We start with a minibinder of 64 residues, which lays its second and third helices against the strands and a neighbouring loop of an Hcp1 family type VI secretion system effector from Burkholderiaceae.

Here is the target: MSDTNIFMKIAGVKGEAAAAGHVGEIDVLSWQWEMHQDARGESRHKRATIENMNFVQRVNLASSSLLQMLLQNTVASEGVLTVLAPNAQSSTTPLGKIIPPKPTLQIFMKKVMVHRIVPYGTAYGHFENVVISFEEFKREYTPQSIEGVACGVATVLYRMCDD

And here is the starting binder: GLAAMRKFMKGEKDFREWLKSMVIVMKAVLAVLQKEARKNNSEKVQADIRKTRDDIAEARRLLQ

Folding the sequences together gives this model.
Amino acid sequence: MSDTNIFMKIAGVKGEAAAAGHVGEIDVLSWQWEMHQDARGESRHKRATIENMNFVQRVNLASSSLLQMLLQNTVASEGVLTVLAPNAQSSTTPLGKIIPPKPTLQIFMKKVMVHRIVPYGTAYGHFENVVISFEEFKREYTPQSIEGVACGVATVLYRMCDD
Amino acid sequence: GLAAMRKFMKGEKDFREWLKSMVIVMKAVLAVLQKEARKNNSEKVQADIRKTRDDIAEARRLLQ
Repeated sequence: MSDTNIFMKIAGVKGEAAAAGHVGEIDVLSWQWEMHQDARGESRHKRATIENMNFVQRVNLASSSLLQMLLQNTVASEGVLTVLAPNAQSSTTPLGKIIPPKPTLQIFMKKVMVHRIVPYGTAYGHFENVVISFEEFKREYTPQSIEGVACGVATVLYRMCDD
Repeated sequence: GLAAMRKFMKGEKDFREWLKSMVIVMKAVLAVLQKEARKNNSEKVQADIRKTRDDIAEARRLLQ
């Protein structure tokens, strides 16, 4: 399956994704996110650390908007990372409406800021790692059957301190 | 080289964060290049693969 099964939507930012249900979002090549708990013994009350999320994109329409957000310390009201299953297919209603495939994972973020943009270029293209923060997230995992049918939603909601 | 970027950073912590982000983007690029090589194995794509691998190795040495 291709890297086109991952999308990032950031309010006010227009990318070049063409997938049904994600037109104008950012095509994401990869993403990384870390959370960890460092509490031991006497530190049992210490809150877990939620690190910034980062993703890799090719340079696209979104690149200028993301750089402007970084330079101006802009807060986007929302962000959504969407991961489709490898075999995800859109469908069409009897009336001809295209129904995008259900995602296997979505991370909904509030108050997104851009903290770092690290470009890397080759003769085959220009890429960048974009690091974002947010004040709140809702992570939704949708398990799917072998036929790709969604089987409920597992949800985690967390409001963070901006440290 | 990547080590030369140290002088533009605010300190070693900032340089290390930059290196971590560089490794992330370079590994994604390497995956894209390797995929392209399986479809269209050209001299140009192989040169990019080698350069990208060398840059990753340098970044990892600097992060040690």

Along the binder's helix 2, Asp14 forms a salt bridge with the target's Arg116, and Ser21 hydrogen-bonds to the target's Asn129. Hydrophobic binder residues, including Trp18, Met22, Val25 and Val29, cover the target's Val118, Tyr120 and Phe127. Helix 3 meets the target at Tyr120 and at the loop carrying Ala123 and Tyr124.

All the structures and effects we will see come from computation, not from experiment. Each design is compared with the best so far, which I call the reference, and edits are always to the binder.

We begin with V45A. Val45, on helix 3, rests against the target's Tyr124. Upon this edit, the complex is predicted to form about as readily, so the reference stays. Alanine makes no lasting contact, and the binder also loses Glu36's contact with Tyr124 and Asp55's hydrogen bond to Tyr120. Other binder residues surround Tyr124, which may make up for the missing methyl groups.

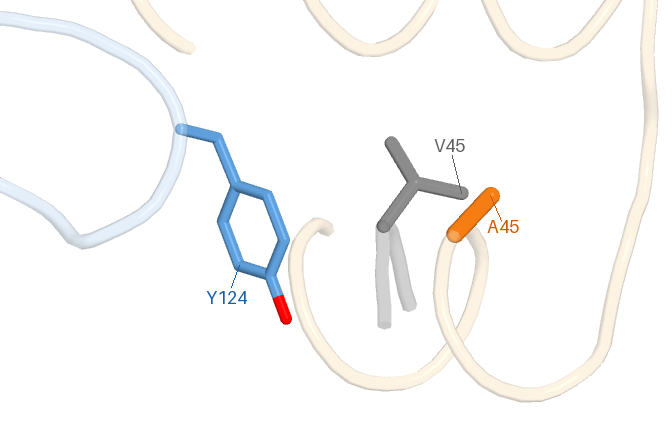
V45A beside the target's Tyr124, with the old side chain in gray, the new one in orange and target residues in blue. Each close-up shows one of several predicted models, with close polar atoms joined by dashes; the text follows the consensus of the predictions, so the two can differ.

Next is E36S, on helix 2, where the glutamate lies against the same tyrosine. The variant, modelled with the target, is seemingly no different as a binder, and we leave it aside. Serine does not keep hold of the target, and Asp55's hydrogen bond goes again. Neither contact appears essential here.

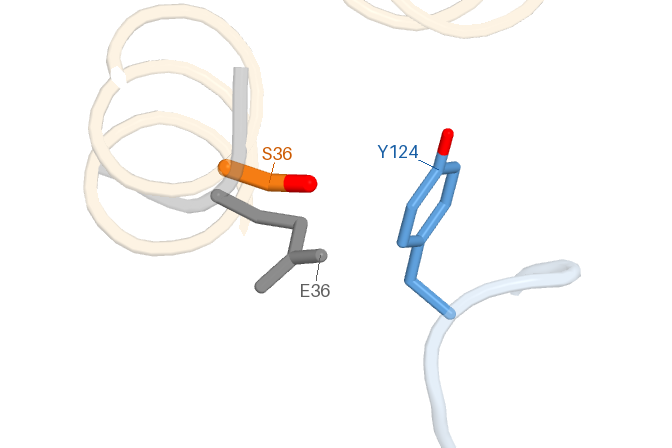
E36S and the target's Tyr124.

Now take I24Q. Ile24, on helix 2, touches the target's Gln32 and Asn129. Incorporating glutamine is predicted to leave affinity about where it was, and the reference is unchanged. The amide hydrogen-bonds to Gln32 and stays against it, while the Asn129 contact and Asp55's hydrogen bond disappear. On this polar patch, the gain and the losses plausibly cancel.

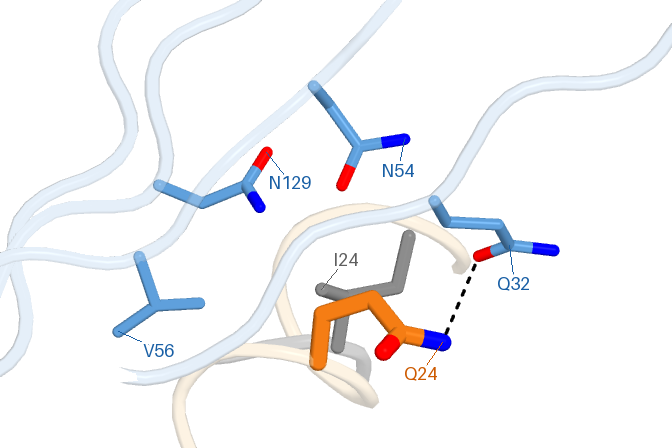
I24Q among the target's Gln32, Asn54, Val56 and Asn129.

The next design combines M26A and K44L. Met26, on helix 2, leans on the target's Tyr120, and Lys44, on helix 3, on its Ala123. With these edits the complex is predicted to form more readily, and this design becomes the reference. Ala26 still touches Tyr120, while Leu44 covers both Ala123 and Tyr124. Elsewhere, the binder's Val25 picks up Asn129, Asp48 picks up Thr122, and Asp55 settles against Tyr120. A smaller residue at 26 may let the helices sit closer, and leucine offers the loop a nonpolar surface, but we cannot divide the credit.

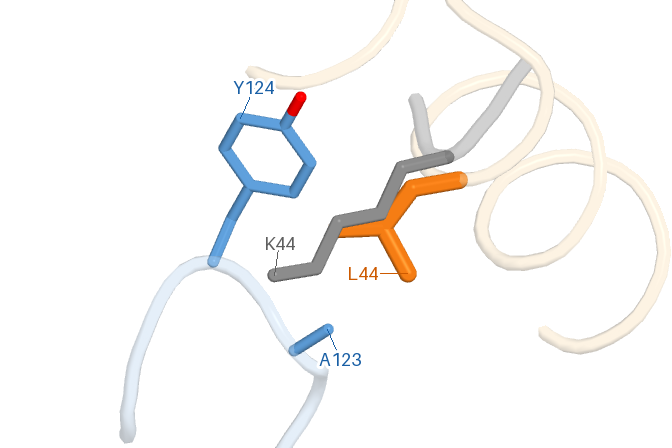
K44L with the target's Ala123 and Tyr124.

Staying at position 26, we try A26L, replacing the methyl group that touches Tyr120. The modelled variant is seemingly a much weaker binder, so alanine stays. Leucine still meets Tyr120, but the binder's Met22 loses that ring, and the new contacts of Val25 and Asp48 vanish. Space is probably tight here: a flexible methionine could adapt, whereas a branched leucine may prop the surfaces apart.

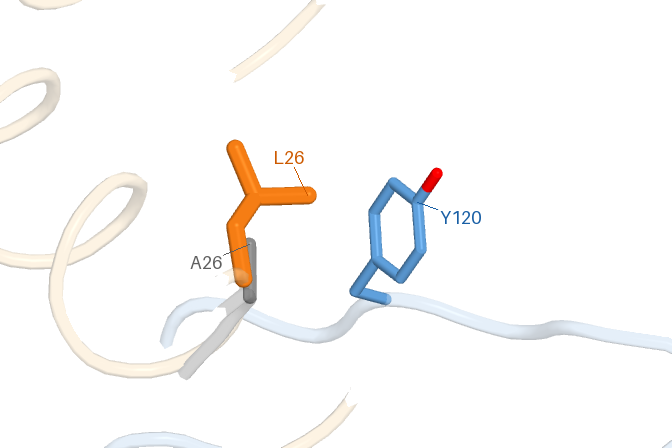
A26L against the target's Tyr120.

Then come L33V and L44K together. Leu33, on helix 2, contacts the target's Tyr124, and Leu44 contacts Ala123 and Tyr124. Incorporating both is expected to make little difference to affinity, so we keep the leucines. Val33 only grazes Thr122, and Lys44 only grazes Tyr124. Because lysine returns at no evident cost, Ala26 may account for more of the earlier gain, although the accompanying edit leaves that uncertain.

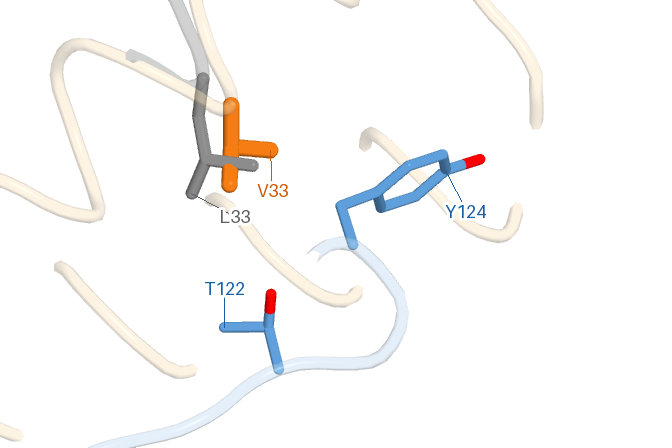
L33V near the target's Thr122 and Tyr124.

Consider V25Q with E36Q. Val25 sits in the middle of helix 2, against the target's Tyr120, Phe127, Glu128 and Asn129, while Glu36 touches Tyr124. Upon these edits, the complex is predicted to form far less readily, and the pair is dropped. The binder has no reliable placement, so we cannot read new contacts. Since position 36 tolerated serine, suspicion falls on position 25, where a longer, polar side chain would have to fit into a largely buried spot.

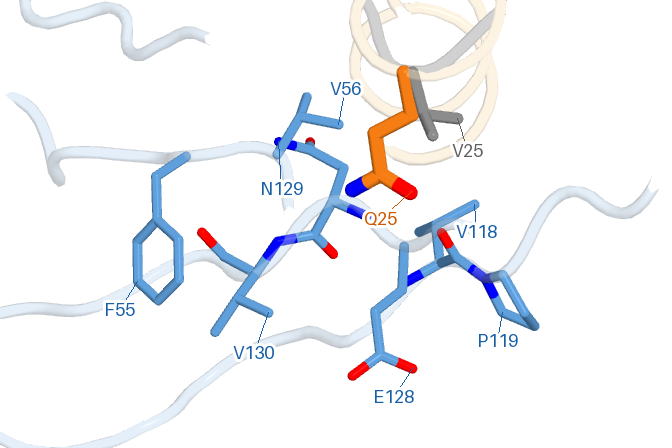
V25Q, with the variant laid onto the earlier design's pose, among target residues including Val56, Val118, Glu128 and Asn129.

We turn to D55N, on helix 3. The aspartate lies against the target's Tyr120 and hydrogen-bonds to it. In the model, this variant is seemingly a stronger binder, and it becomes the reference. Asparagine keeps the hydrogen bond, though not the packing, and the binder's Thr52 regains a bond to Tyr120 that it had at the start. A neutral amide can both donate and accept, and is cheaper to shield from water than a carboxylate, which may suit this spot.

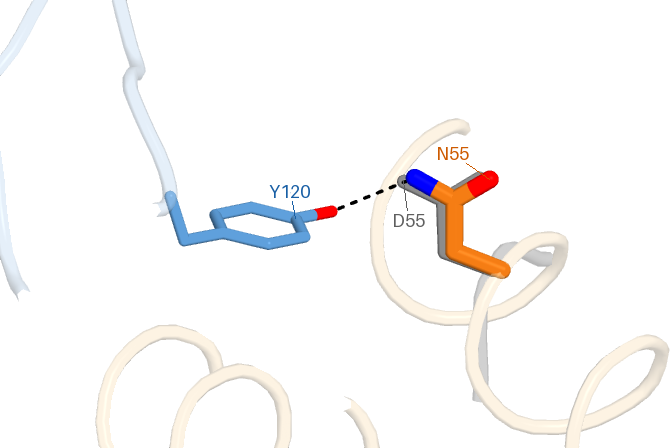
D55N and the target's Tyr120.

A4G takes us to helix 1, where Ala4 has no regular contact with the target. Incorporating glycine is not expected to alter affinity appreciably, and the reference stands. Glycine makes no contact either. It tends to loosen helices, but so near the chain's end and away from the interface, that probably matters little.

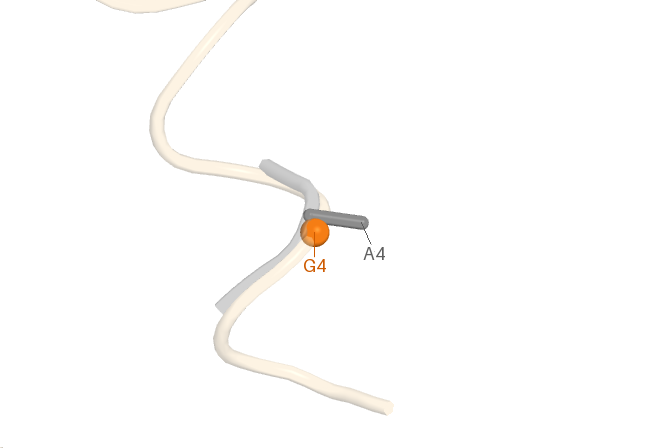
A4G, with no target residue close enough to be drawn.

Back on helix 2, we pair I24N with V25Y. Ile24 touches the target's Gln32 and Asn129, and Val25 now touches Tyr120, Phe127 and Glu128. With this pair, the complex is predicted to form much less readily, so neither edit is kept. The model cannot place the binder with confidence. Position 24 accepted an amide earlier, which points to the bulky tyrosine as the likelier cause. Both designs that enlarge Val25 lose the pose, though neither changes it alone.

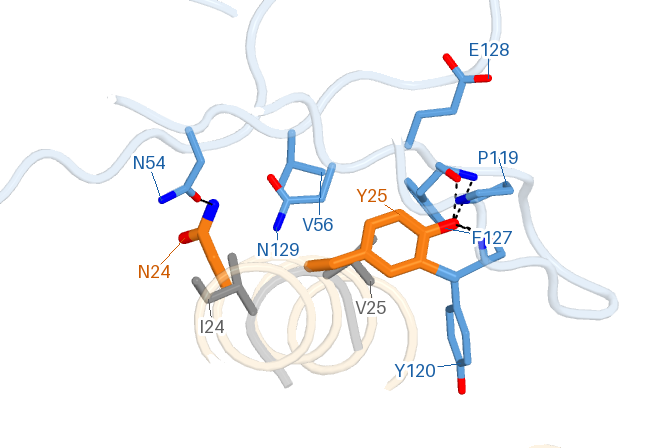
V25Y and I24N among target residues including Asn54, Val56, Tyr120, Phe127 and Asn129.

Now we combine S21Q and D48H. Ser21, on helix 2, sits by the target's Val118 and hydrogen-bonds to Asn129. Asp48, on helix 3, at this stage hydrogen-bonds to the backbone of the target's Ala123. The modelled variant seems to bind about as well as the reference, which we retain. Gln21 reaches Arg116 and Val131 and bonds to Asn129, including through backbone. His48 keeps the Ala123 bond and lies along Thr122, Ala123 and Tyr124. The binder's Met22 gains Val118, while Ile24 loses Asn129. The added contacts bring no clear predicted benefit, and one edit could be masking the other.

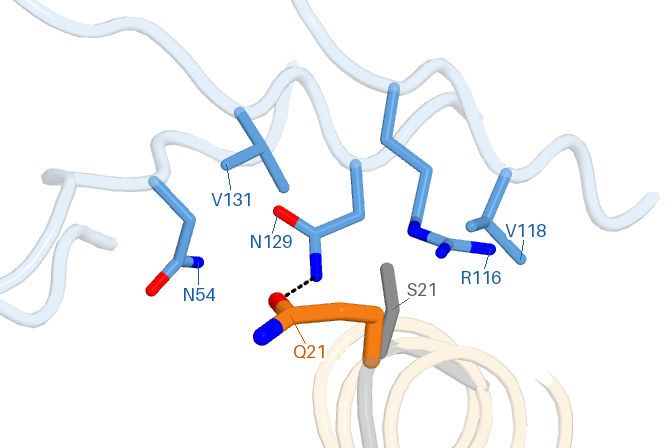
S21Q with the target's Asn54, Arg116, Val118, Asn129 and Val131.

Next, D48E alone lengthens the aspartate that bonds to the Ala123 backbone. Incorporating it is predicted to boost affinity, and we have a new reference. Glutamate preserves that bond and also lies against the target's Thr122, Ala123 and Tyr124. The extra methylene probably lets it follow the loop while keeping its carboxylate well placed. Histidine made similar contacts, so the contacts alone do not explain the gain.

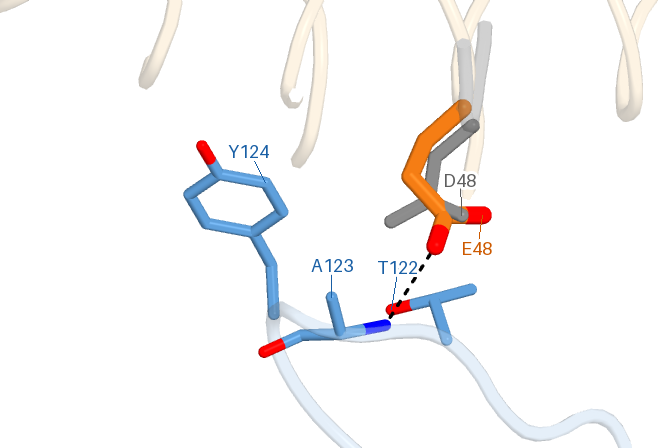
D48E along the target's Thr122, Ala123 and Tyr124.

With E17N we move to a helix 2 glutamate that just brushes the target's Arg116. Upon this edit, the complex is predicted to form about as readily, and Glu17 stays. Asparagine is equally marginal in its contact. The charge at 17 seems dispensable, perhaps because the binder's Asp14 already partners that arginine.

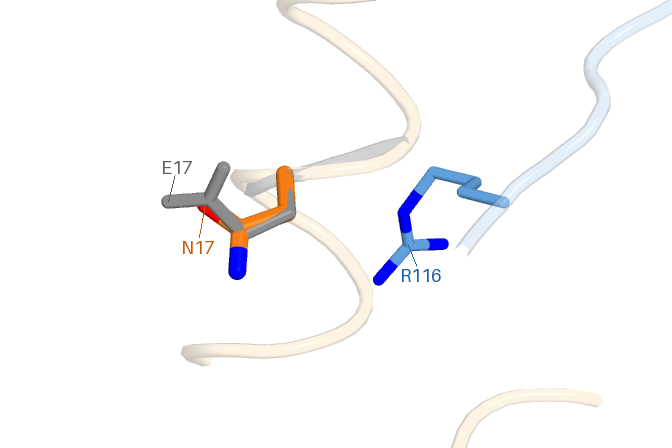
E17N near the target's Arg116.

T52D changes a helix 3 threonine that both touches the target's Tyr120 and hydrogen-bonds to it. Modelled in the complex, the variant is seemingly no stronger or weaker, so it is not carried forward. Aspartate makes the same interactions. Either small polar side chain appears able to serve the tyrosine, so whatever favors asparagine at 55 is probably not a general aversion to negative charge near Tyr120.

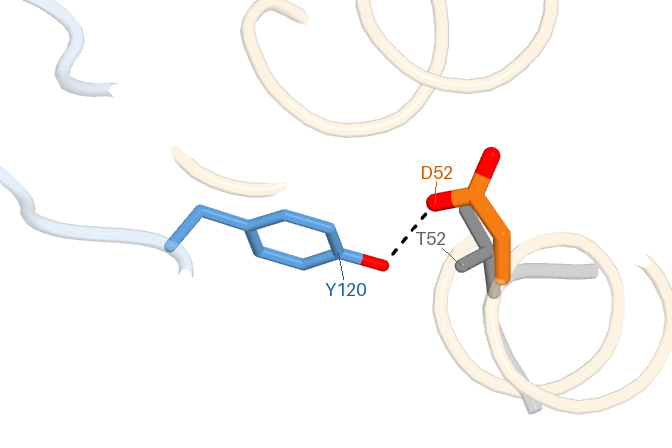
T52D beside the target's Tyr120.

Now E48S, replacing the glutamate that runs along the target's Thr122, Ala123 and Tyr124 and bonds to the Ala123 backbone. Incorporating serine is predicted to reduce affinity, and we keep the reference. Serine scarcely reaches Tyr124, and the hydrogen bond is gone. It is polar, but apparently too short to span the gap.

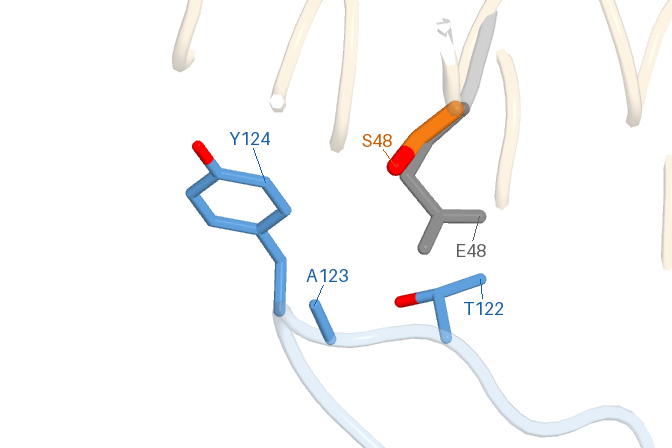
E48S with the target's Thr122, Ala123 and Tyr124.

In S21W, we replace the serine that nestles against the target's Val118 and Asn129 and hydrogen-bonds to the latter. Upon this edit, the complex is predicted to form less readily, so serine remains. Tryptophan spreads over Asn54, Arg116, Val118 and Val131, and bonds to Asn129 only through backbone. The binder's Val32 gains the target's Leu29, but Ile24 loses Asn129. Serine and glutamine both offered Asn129 a side-chain hydrogen bond, and a large ring on this partly polar surface may not repay its loss.

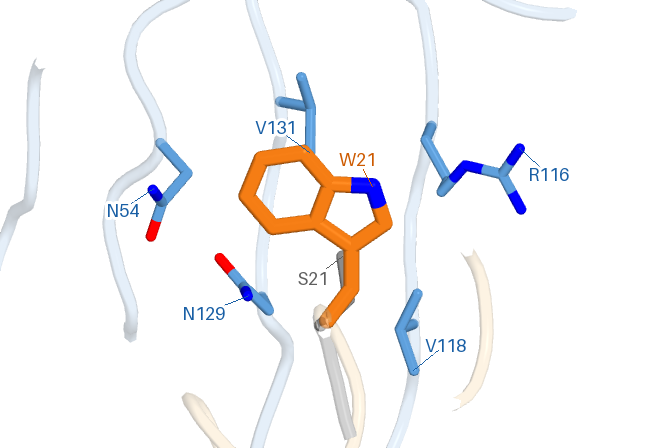
S21W among the target's Asn54, Arg116, Val118, Asn129 and Val131.

E48I puts a hydrophobic residue where glutamate lines the target's loop and bonds to Ala123. This variant, as modelled, is seemingly a weaker binder, and glutamate stays. Isoleucine touches Thr122 and Tyr124, but its side chain cannot hydrogen-bond. The binder's Leu44 also loses Ala123, and Val45 loses a backbone hydrogen bond with Tyr124. Aspartate, histidine and glutamate all bonded to Ala123, while serine and isoleucine do not, which suggests that this bond helps seat the loop.

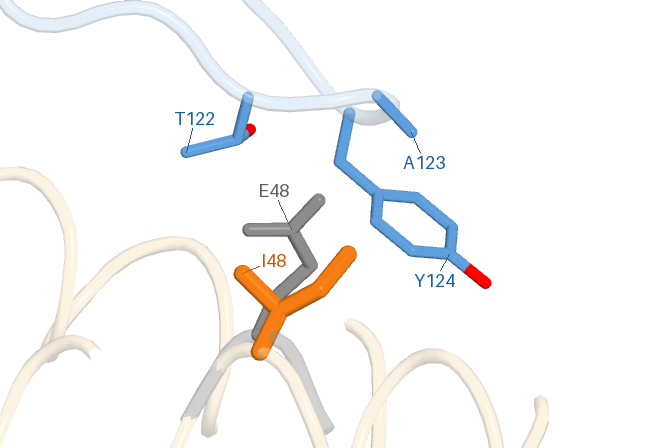
E48I against the target's Thr122, Ala123 and Tyr124.

The best design overall therefore carries M26A, K44L, D48E and D55N. It is predicted to bind far better than the starting design, and its interface is modelled with confidence.

Here is its sequence: GLAAMRKFMKGEKDFREWLKSMVIVAKAVLAVLQKEARKNNSELVQAEIRKTRDNIAEARRLLQ

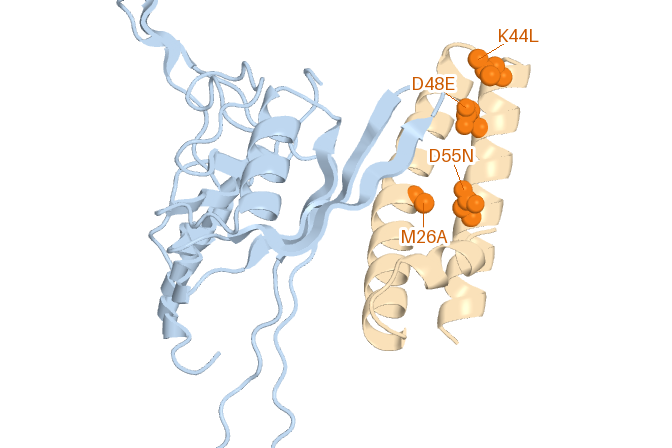
The whole final complex, with the target in pale blue, the binder in pale orange and the side chains that differ from the start as orange spheres.

So what does this target want from a binder? The predictions favor a close-fitting hydrophobic face on helix 2 over the target's Val118, Tyr120 and Phe127, with a compact valine at binder position 25 and a small alanine at 26. Trp18, Met22, Val29 and Asp14's salt bridge to Arg116 complete that face, though they were never varied.

Around this core, the predictions favor polar side chains of the right reach: serine at 21 for the target's Asn129, glutamate at 48 for the Ala123 backbone, and threonine or aspartate at 52 with asparagine at 55 for Tyr120. Binder positions 17, 24, 33, 36, 44 and 45 appear more forgiving. What the predictions advise against is leucine at 26, tryptophan at 21, a residue at 48 that cannot bond to the loop and, most likely, anything large or polar at 25.